# Mutating a nanobody against a *Pomacea canaliculata* peptidase domain

The target is the peptidase C1A papain C-terminal domain-containing protein from *Pomacea canaliculata*.

Target sequence: MVLAVLKTPLVVYVDASLASFQMYHSGVYSDPSCGATIDHTMQLVGYGTSQGQPYWILKNSWGVDWGMSGYMLMVRGRNMCGVATMAKYPSGASPPEIHPH

Starting nanobody, numbered sequentially along the chain: QVQLQESGGGLVQAGGSLRLSCAASGSGYRINSMGWYRQAPGKEREFVAGINSGGRPEYADSVKGRFTISRDNDTVYLQMNSLKPEDTAVYYCAAGARPYSRRYLYRNYWGQGTQVTVSS

The structures and binding effects here all come from a prediction model, so they are informed guesses and not measurements.

## Glycine in place of Tyr106

The nanobody's Tyr106, in CDR3, hydrogen-bonds to the target's Gln22, rests against Trp62 and Trp66, and pairs with both tryptophans through its backbone. Glycine here brings a large predicted loss, with no reliable binding pose. Removing the side chain probably sacrifices packing and loosens the loop.

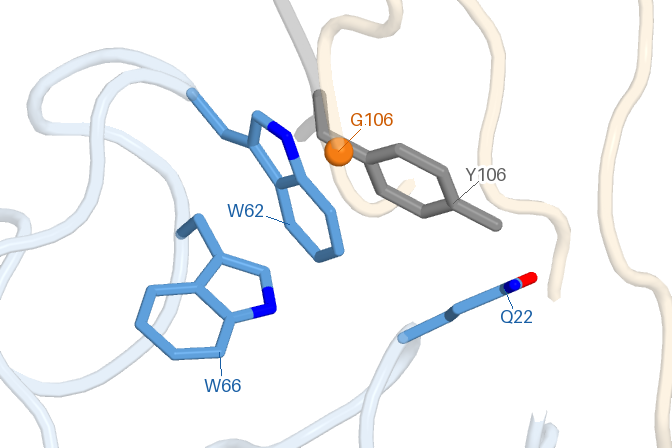
Glycine in place of Tyr106 near the target's Gln22, Trp62 and Trp66, with the old side chain gray, the new residue orange and target residues blue. In every panel, a dashed line is a polar contact in that particular model; the text counts only contacts that most of the models share.

## Glutamine in place of Tyr106

Swapping the same tyrosine for glutamine leaves the prediction essentially unchanged, and the starting design remains the parent. Gln106 still lies against both target tryptophans and hydrogen-bonds to the backbones of Gln22 and Trp62. An aromatic ring seems optional here.

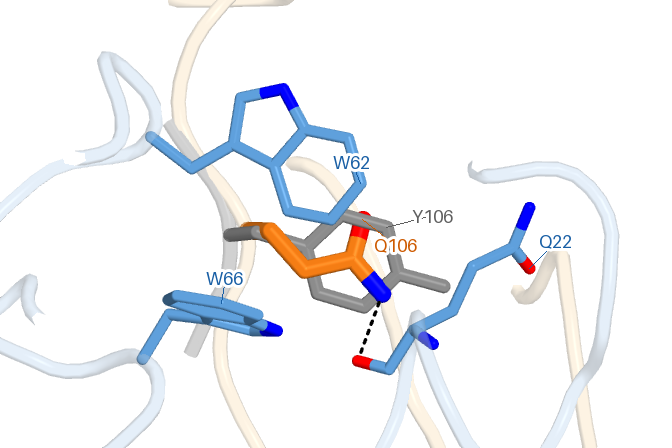
Glutamine in place of Tyr106, with the target's Gln22, Trp62 and Trp66.

## Arginine in place of Gly50, glycine in place of Glu58, phenylalanine in place of Tyr106

In CDR2, Gly50 grazes the target's Ala19 and Met23, while Glu58 hydrogen-bonds to Ala19 and Ser20. Tyr106 sits against the target's tryptophans. The variant suffers a large predicted loss and has no dependable pose. Arginine may be too bulky for position 50, but three simultaneous mutations obscure the cause.

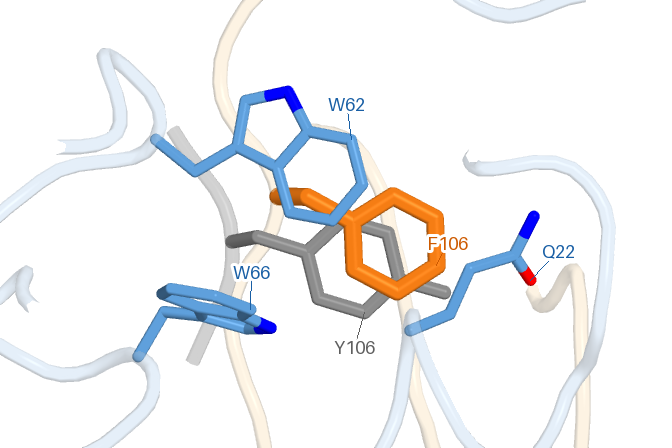
Phenylalanine in place of Tyr106, with the target's Gln22, Trp62 and Trp66.

## Asparagine in place of Glu58

The nanobody's Glu58 leans on the target's Leu18 and hydrogen-bonds to Ala19 and Ser20, but it also lies close to the negatively charged Asp31. Asparagine delivers a large predicted gain, and this variant becomes the parent.

Asn58 keeps those contacts and adds a hydrogen bond to Asp31. The likely benefit is that a neutral amide ends the repulsion between two acids.

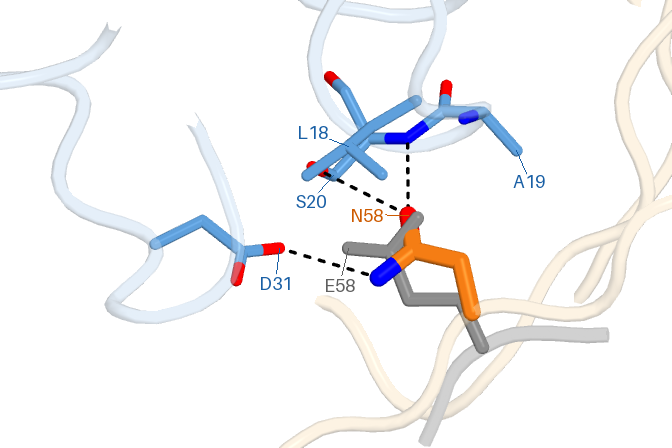
Asparagine in place of Glu58, with the target's Leu18, Ala19, Ser20 and Asp31.

## Alanine in place of Gly35, tryptophan in place of Leu105, valine in place of Tyr106

Gly35, in CDR1, brushes the target's Met23, and Leu105 skims Trp62 and Gly63. Tyr106 still rests on both target tryptophans. The result is a predicted loss.

Ala35 now presses against Met23, Trp105 covers Trp62 through Val64, and Val106 keeps the tyrosine's contacts. However, the nanobody's Tyr37 loses its hold on the target's His25 and the Met23 backbone, and Asn58 drops its bond to the Ser20 backbone. The added bulk may shift the nanobody at the expense of existing contacts.

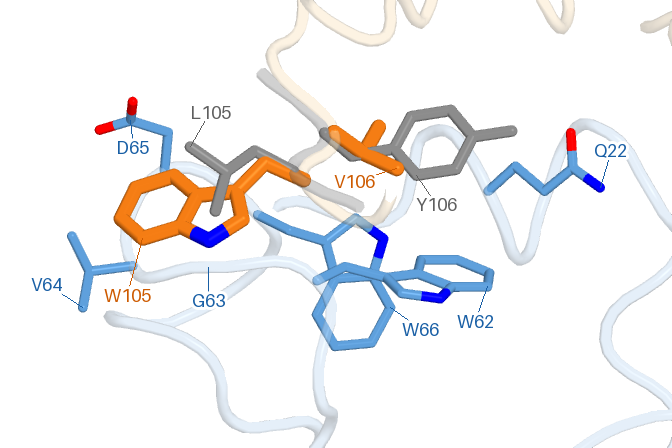
Valine in place of Tyr106 and tryptophan in place of Leu105, with target residues including Trp62, Gly63, Val64 and Trp66.

## Leucine in place of Gly96, aspartate in place of Tyr104, isoleucine in place of Asn108

These CDR3 residues make only glancing contacts in the parent: Gly96 with the target's Met23, Tyr104 with Ser61 and Trp62, and Asn108 with Gln22 through His25 and Asp65 through Gly67. Together the mutations yield a predicted gain, and all three are carried forward.

Leu96 settles against Gln22 and Trp62, and Ile108 against Met23, Asp65 and Trp66, while Asp104 hardly reaches the target. The nanobody's Ser33 gains contacts with Ala19 and Gln22, although Tyr106 leaves Trp66. Better hydrophobic packing is a plausible explanation, but no one mutation can take the credit.

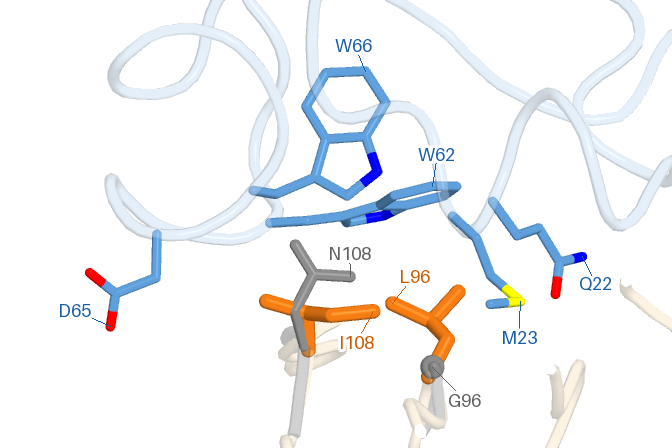
Isoleucine in place of Asn108 and leucine in place of Gly96 near the target's Gln22, Met23, Trp62 and Trp66, with the old binder overlaid on the new pose.

## Aspartate in place of Ser33, lysine in place of Gly35, arginine in place of Leu96

The nanobody's Ser33 touches the target's Ala19 and hydrogen-bonds to Gln22, Gly35 borders Met23, and Leu96 contacts Gln22 and Trp62. A large predicted loss follows, without a trustworthy pose. Burying three charges against this uncharged patch is probably costly.

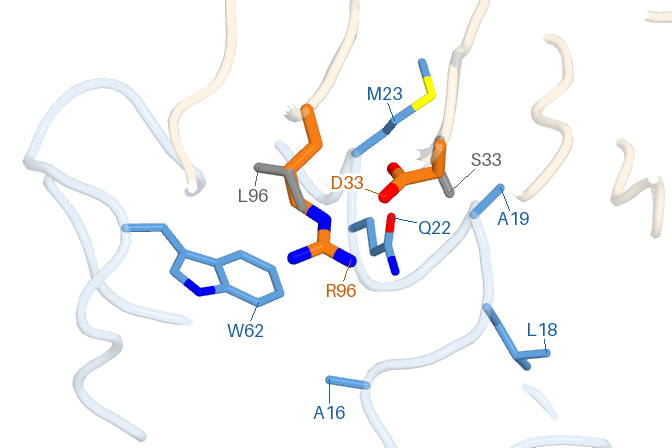
Aspartate in place of Ser33 and arginine in place of Leu96, overlaid on the parent's pose near the target's Ala19, Gln22, Met23 and Trp62.

## Threonine in place of Ile108

Ile108 nestles against the target's Met23, Asp65 and Trp66. With threonine, the model predicts a loss. The smaller, more polar residue only grazes Asp65 and Trp66, suggesting that isoleucine's hydrophobic bulk matters here.

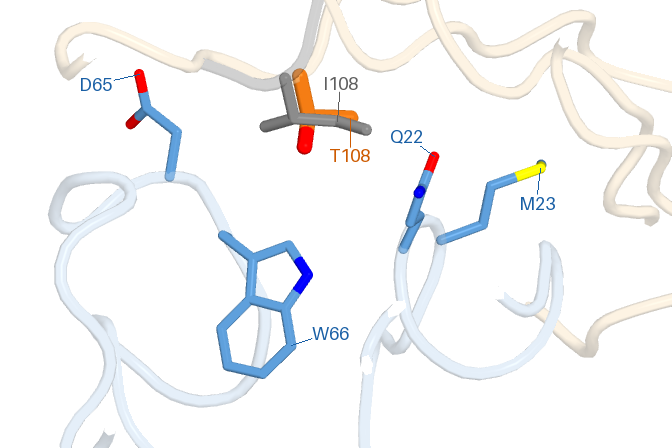
Threonine in place of Ile108, with the target's Gln22, Met23, Asp65 and Trp66.

## Glutamate in place of Asp104

Asp104 has just a faint contact with the target's Ser61. Lengthening it to glutamate makes no real predicted difference, so aspartate stays. Glu104 is equally peripheral, which probably explains the tie.

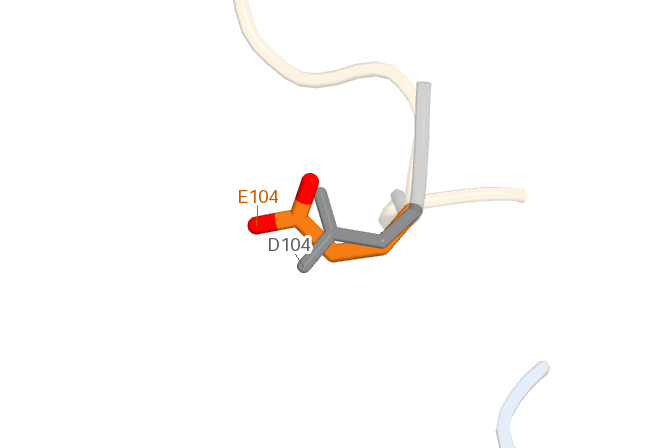
Glutamate in place of Asp104, with no target residue close enough to draw.

## Leucine in place of Arg107

In the parent, CDR3's Arg107 lies along the target's Trp62 and Gly63. Leucine causes a large predicted loss. It finds no stable contact, and the neighboring Ile108 slips off the target's Trp66. Arginine's reach, its charge or both may be needed.

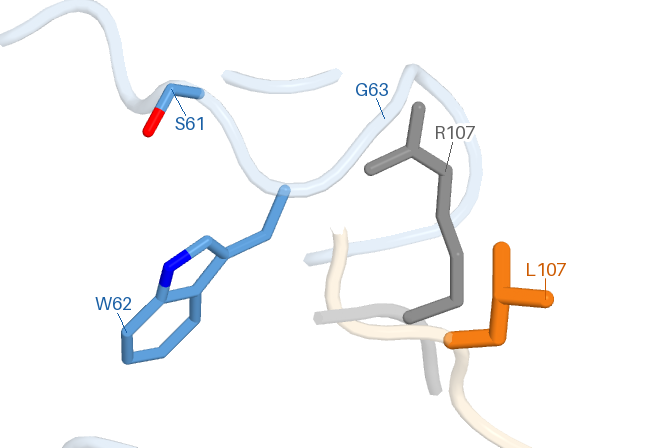
Leucine in place of Arg107, with the target's Ser61, Trp62 and Gly63.

## Phenylalanine in place of Arg107

This mutation offers an aromatic ring where arginine meets the target's Trp62 and Gly63. The predicted loss is again large. Phe107 makes no lasting contact, so hydrophobic bulk appears to be a poor substitute.

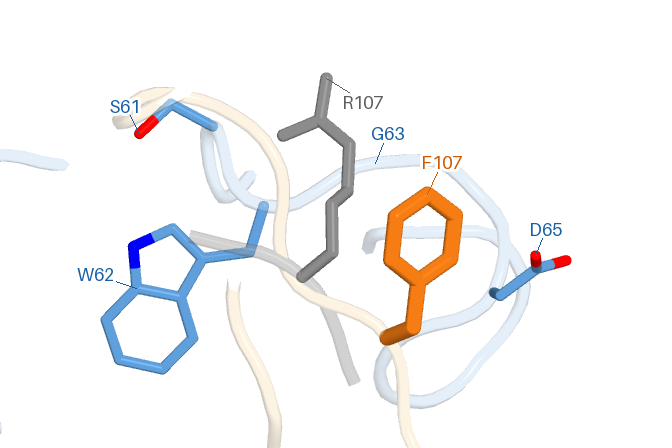
Phenylalanine in place of Arg107, with the target's Ser61, Trp62, Gly63 and Asp65.

## Arginine in place of Tyr100, glycine in place of Tyr106, threonine in place of Ile108

Tyr100 has no consistent target contact, Tyr106 rests on the target's Trp62, and Ile108 meets Met23, Asp65 and Trp66. The combination comes out as a predicted loss.

Arg100 stays unengaged, Gly106 merely skims the target, and Thr108 trades packing for a hydrogen bond to the Met23 backbone. The nanobody's Leu96 also loses Trp62. Thinner packing is the likely cause, though this variant holds a pose, unlike the earlier one with Gly106.

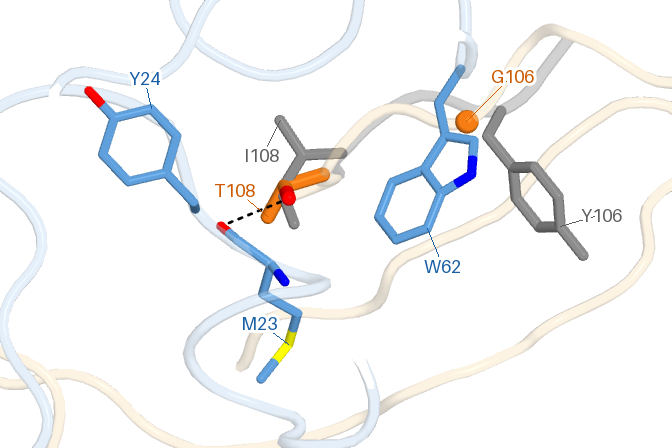
Threonine in place of Ile108 and glycine in place of Tyr106 near the target's Met23, Tyr24 and Trp62, with the old binder overlaid on the new pose.

## Tryptophan in place of Ser33, aspartate in place of Asn52, asparagine in place of Asp104

The nanobody's Ser33 fits against the target's Ala19 and Gln22, Asn52 hydrogen-bonds to the Ser17 backbone, and Asp104 brushes Ser61. Here the model gives a large predicted loss and no convincing pose. Tryptophan may crowd the serine's site, and aspartate lacks asparagine's hydrogen-bond donor, but neither effect is isolated.

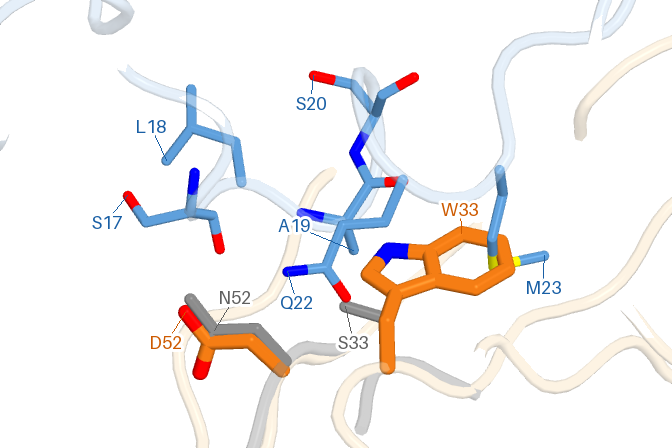
Tryptophan in place of Ser33 and aspartate in place of Asn52, overlaid on the parent's pose near the target's Ser17, Ala19 and Gln22.

## Lysine in place of Arg107

Lysine replaces the arginine that runs along the target's Trp62 and Gly63. Predicted binding holds steady, and the parent is kept. Lys107 contacts the target's acidic Asp65 instead, suggesting that a long, positive side chain matters more than its exact partner.

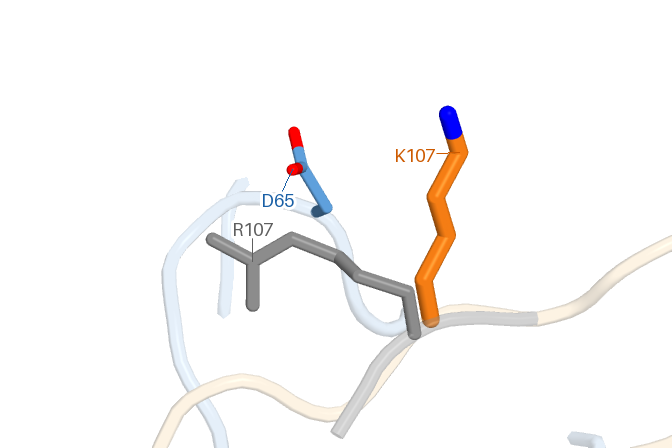
Lysine in place of Arg107 near the target's Asp65, with the old binder overlaid on the new pose.

## Tyrosine in place of Gly50, glutamate in place of Arg56, asparagine in place of Ile108

Gly50 sits by the target's Ala19 and Met23, CDR2's Arg56 leans on Leu18, and Ile108 touches Met23, Asp65 and Trp66. This trio produces a large predicted loss, with no credible pose. Crowding at 50, charge reversal at 56 and lost packing at 108 could each contribute.

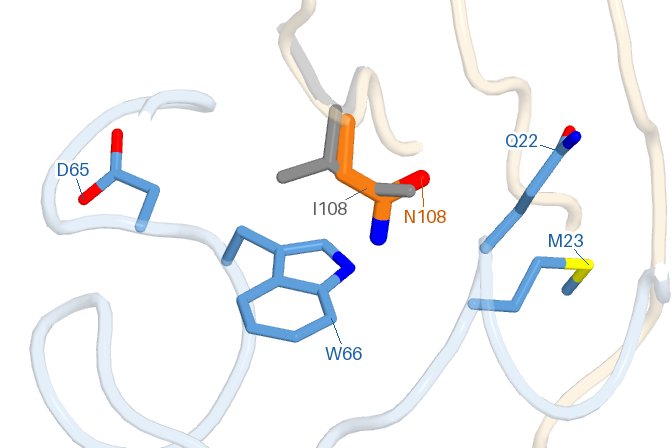
Asparagine in place of Ile108, overlaid on the parent's pose near the target's Met23, Asp65 and Trp66.

## Glutamate in place of Ser33, leucine in place of Gly50, histidine in place of Arg56

All three nanobody residues face one target stretch: Ser33 at Ala19 and Gln22, Gly50 at Ala19 and Met23, and Arg56 at Leu18. The predicted loss is large, and the pose is uncertain. Every variant enlarging position 33 or 50 has fared this way, hinting at limited room, although each carried other mutations.

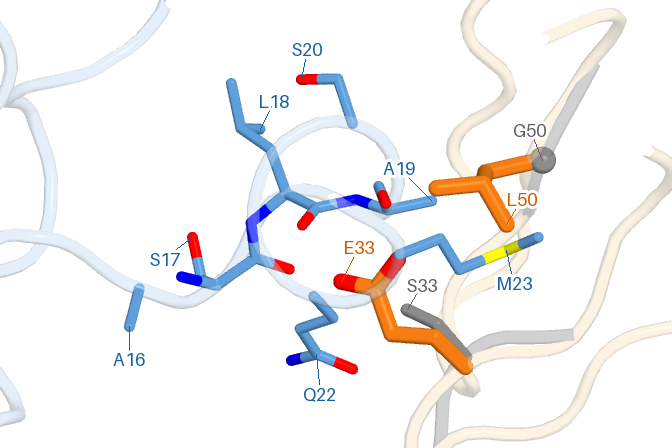
Glutamate in place of Ser33 and leucine in place of Gly50, overlaid on the parent's pose near the target's Ala19, Gln22 and Met23.

## Glutamine in place of Arg107

Glutamine puts a neutral, polar group where arginine contacts the target's Trp62 and Gly63. It gives a predicted loss, milder than with leucine or phenylalanine. Gln107 only just reaches Trp62, so polarity seems to compensate partly for the missing length and charge.

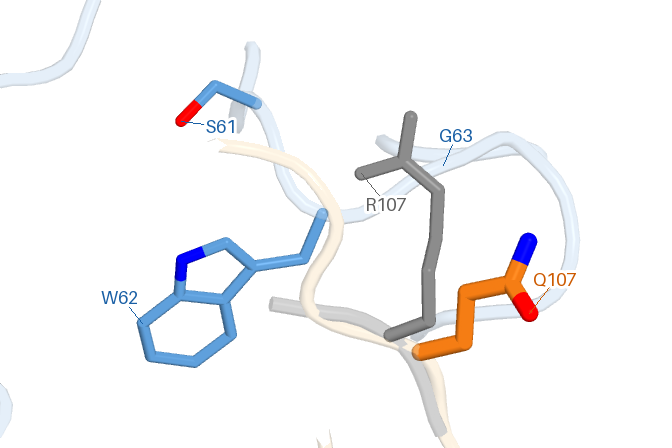
Glutamine in place of Arg107, with the target's Ser61, Trp62 and Gly63.

## Phenylalanine in place of Asn58

Asn58 hydrogen-bonds to the target's Asp31 and to the backbones of Ala19 and Ser20. Phenylalanine registers neither a predicted gain nor a loss, and asparagine is retained.

Phe58 rests on Ser20 without those bonds. Elsewhere, the nanobody's Phe47 picks up the target's Met23, and Asn52 takes over from Ser33 against Ala19. Packing may offset the missing bonds, and the earlier gain at 58 may owe most to removing the negative charge.

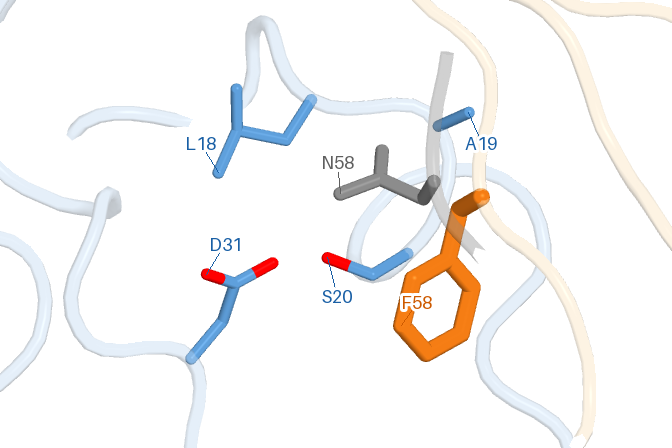
Phenylalanine in place of Asn58, with the target's Leu18, Ala19, Ser20 and Asp31.

## What the target wants from a binder

The best design overall carries asparagine in place of Glu58, leucine in place of Gly96, aspartate in place of Tyr104 and isoleucine in place of Asn108. It shows a large predicted gain over the start, with moderate confidence in the modelled interface.

Final sequence: QVQLQESGGGLVQAGGSLRLSCAASGSGYRINSMGWYRQAPGKEREFVAGINSGGRPNYADSVKGRFTISRDNDTVYLQMNSLKPEDTAVYYCAALARPYSRRDLYRIYWGQGTQVTVSS

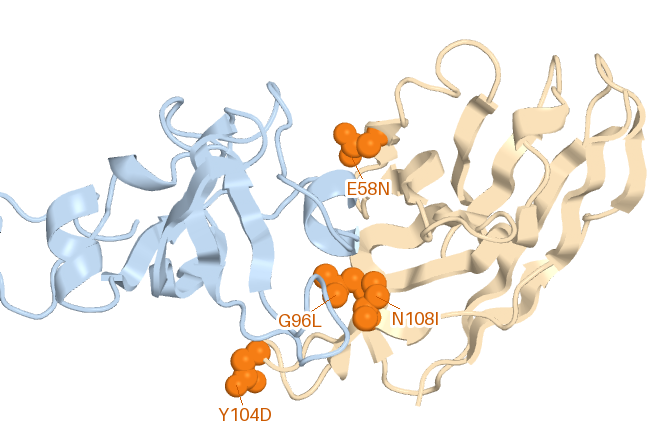
The final complex, with the target pale blue, the binder pale orange and side chains that differ from the start as orange spheres.

Along the target's Ser17 to His25, the predictions favor a neutral binder residue at 58, clear of any charge conflict with the target's Asp31. The binder's Ser33 and Asn52 supply hydrogen bonds, while Arg56 and the framework's Tyr37 and Phe47 add packing.

Around the target's Met23, Trp62 and Trp66, they favor hydrophobic bulk at binder position 108 and probably 96, a substantial side chain such as tyrosine or glutamine at 106, and arginine or lysine at 107.

They argue against an acid at 58, an uncharged residue at 107, threonine at 108 and glycine at 106. More tentatively, since these mutations only came in combinations, they discourage bulky or charged residues at 33, 35 and 50.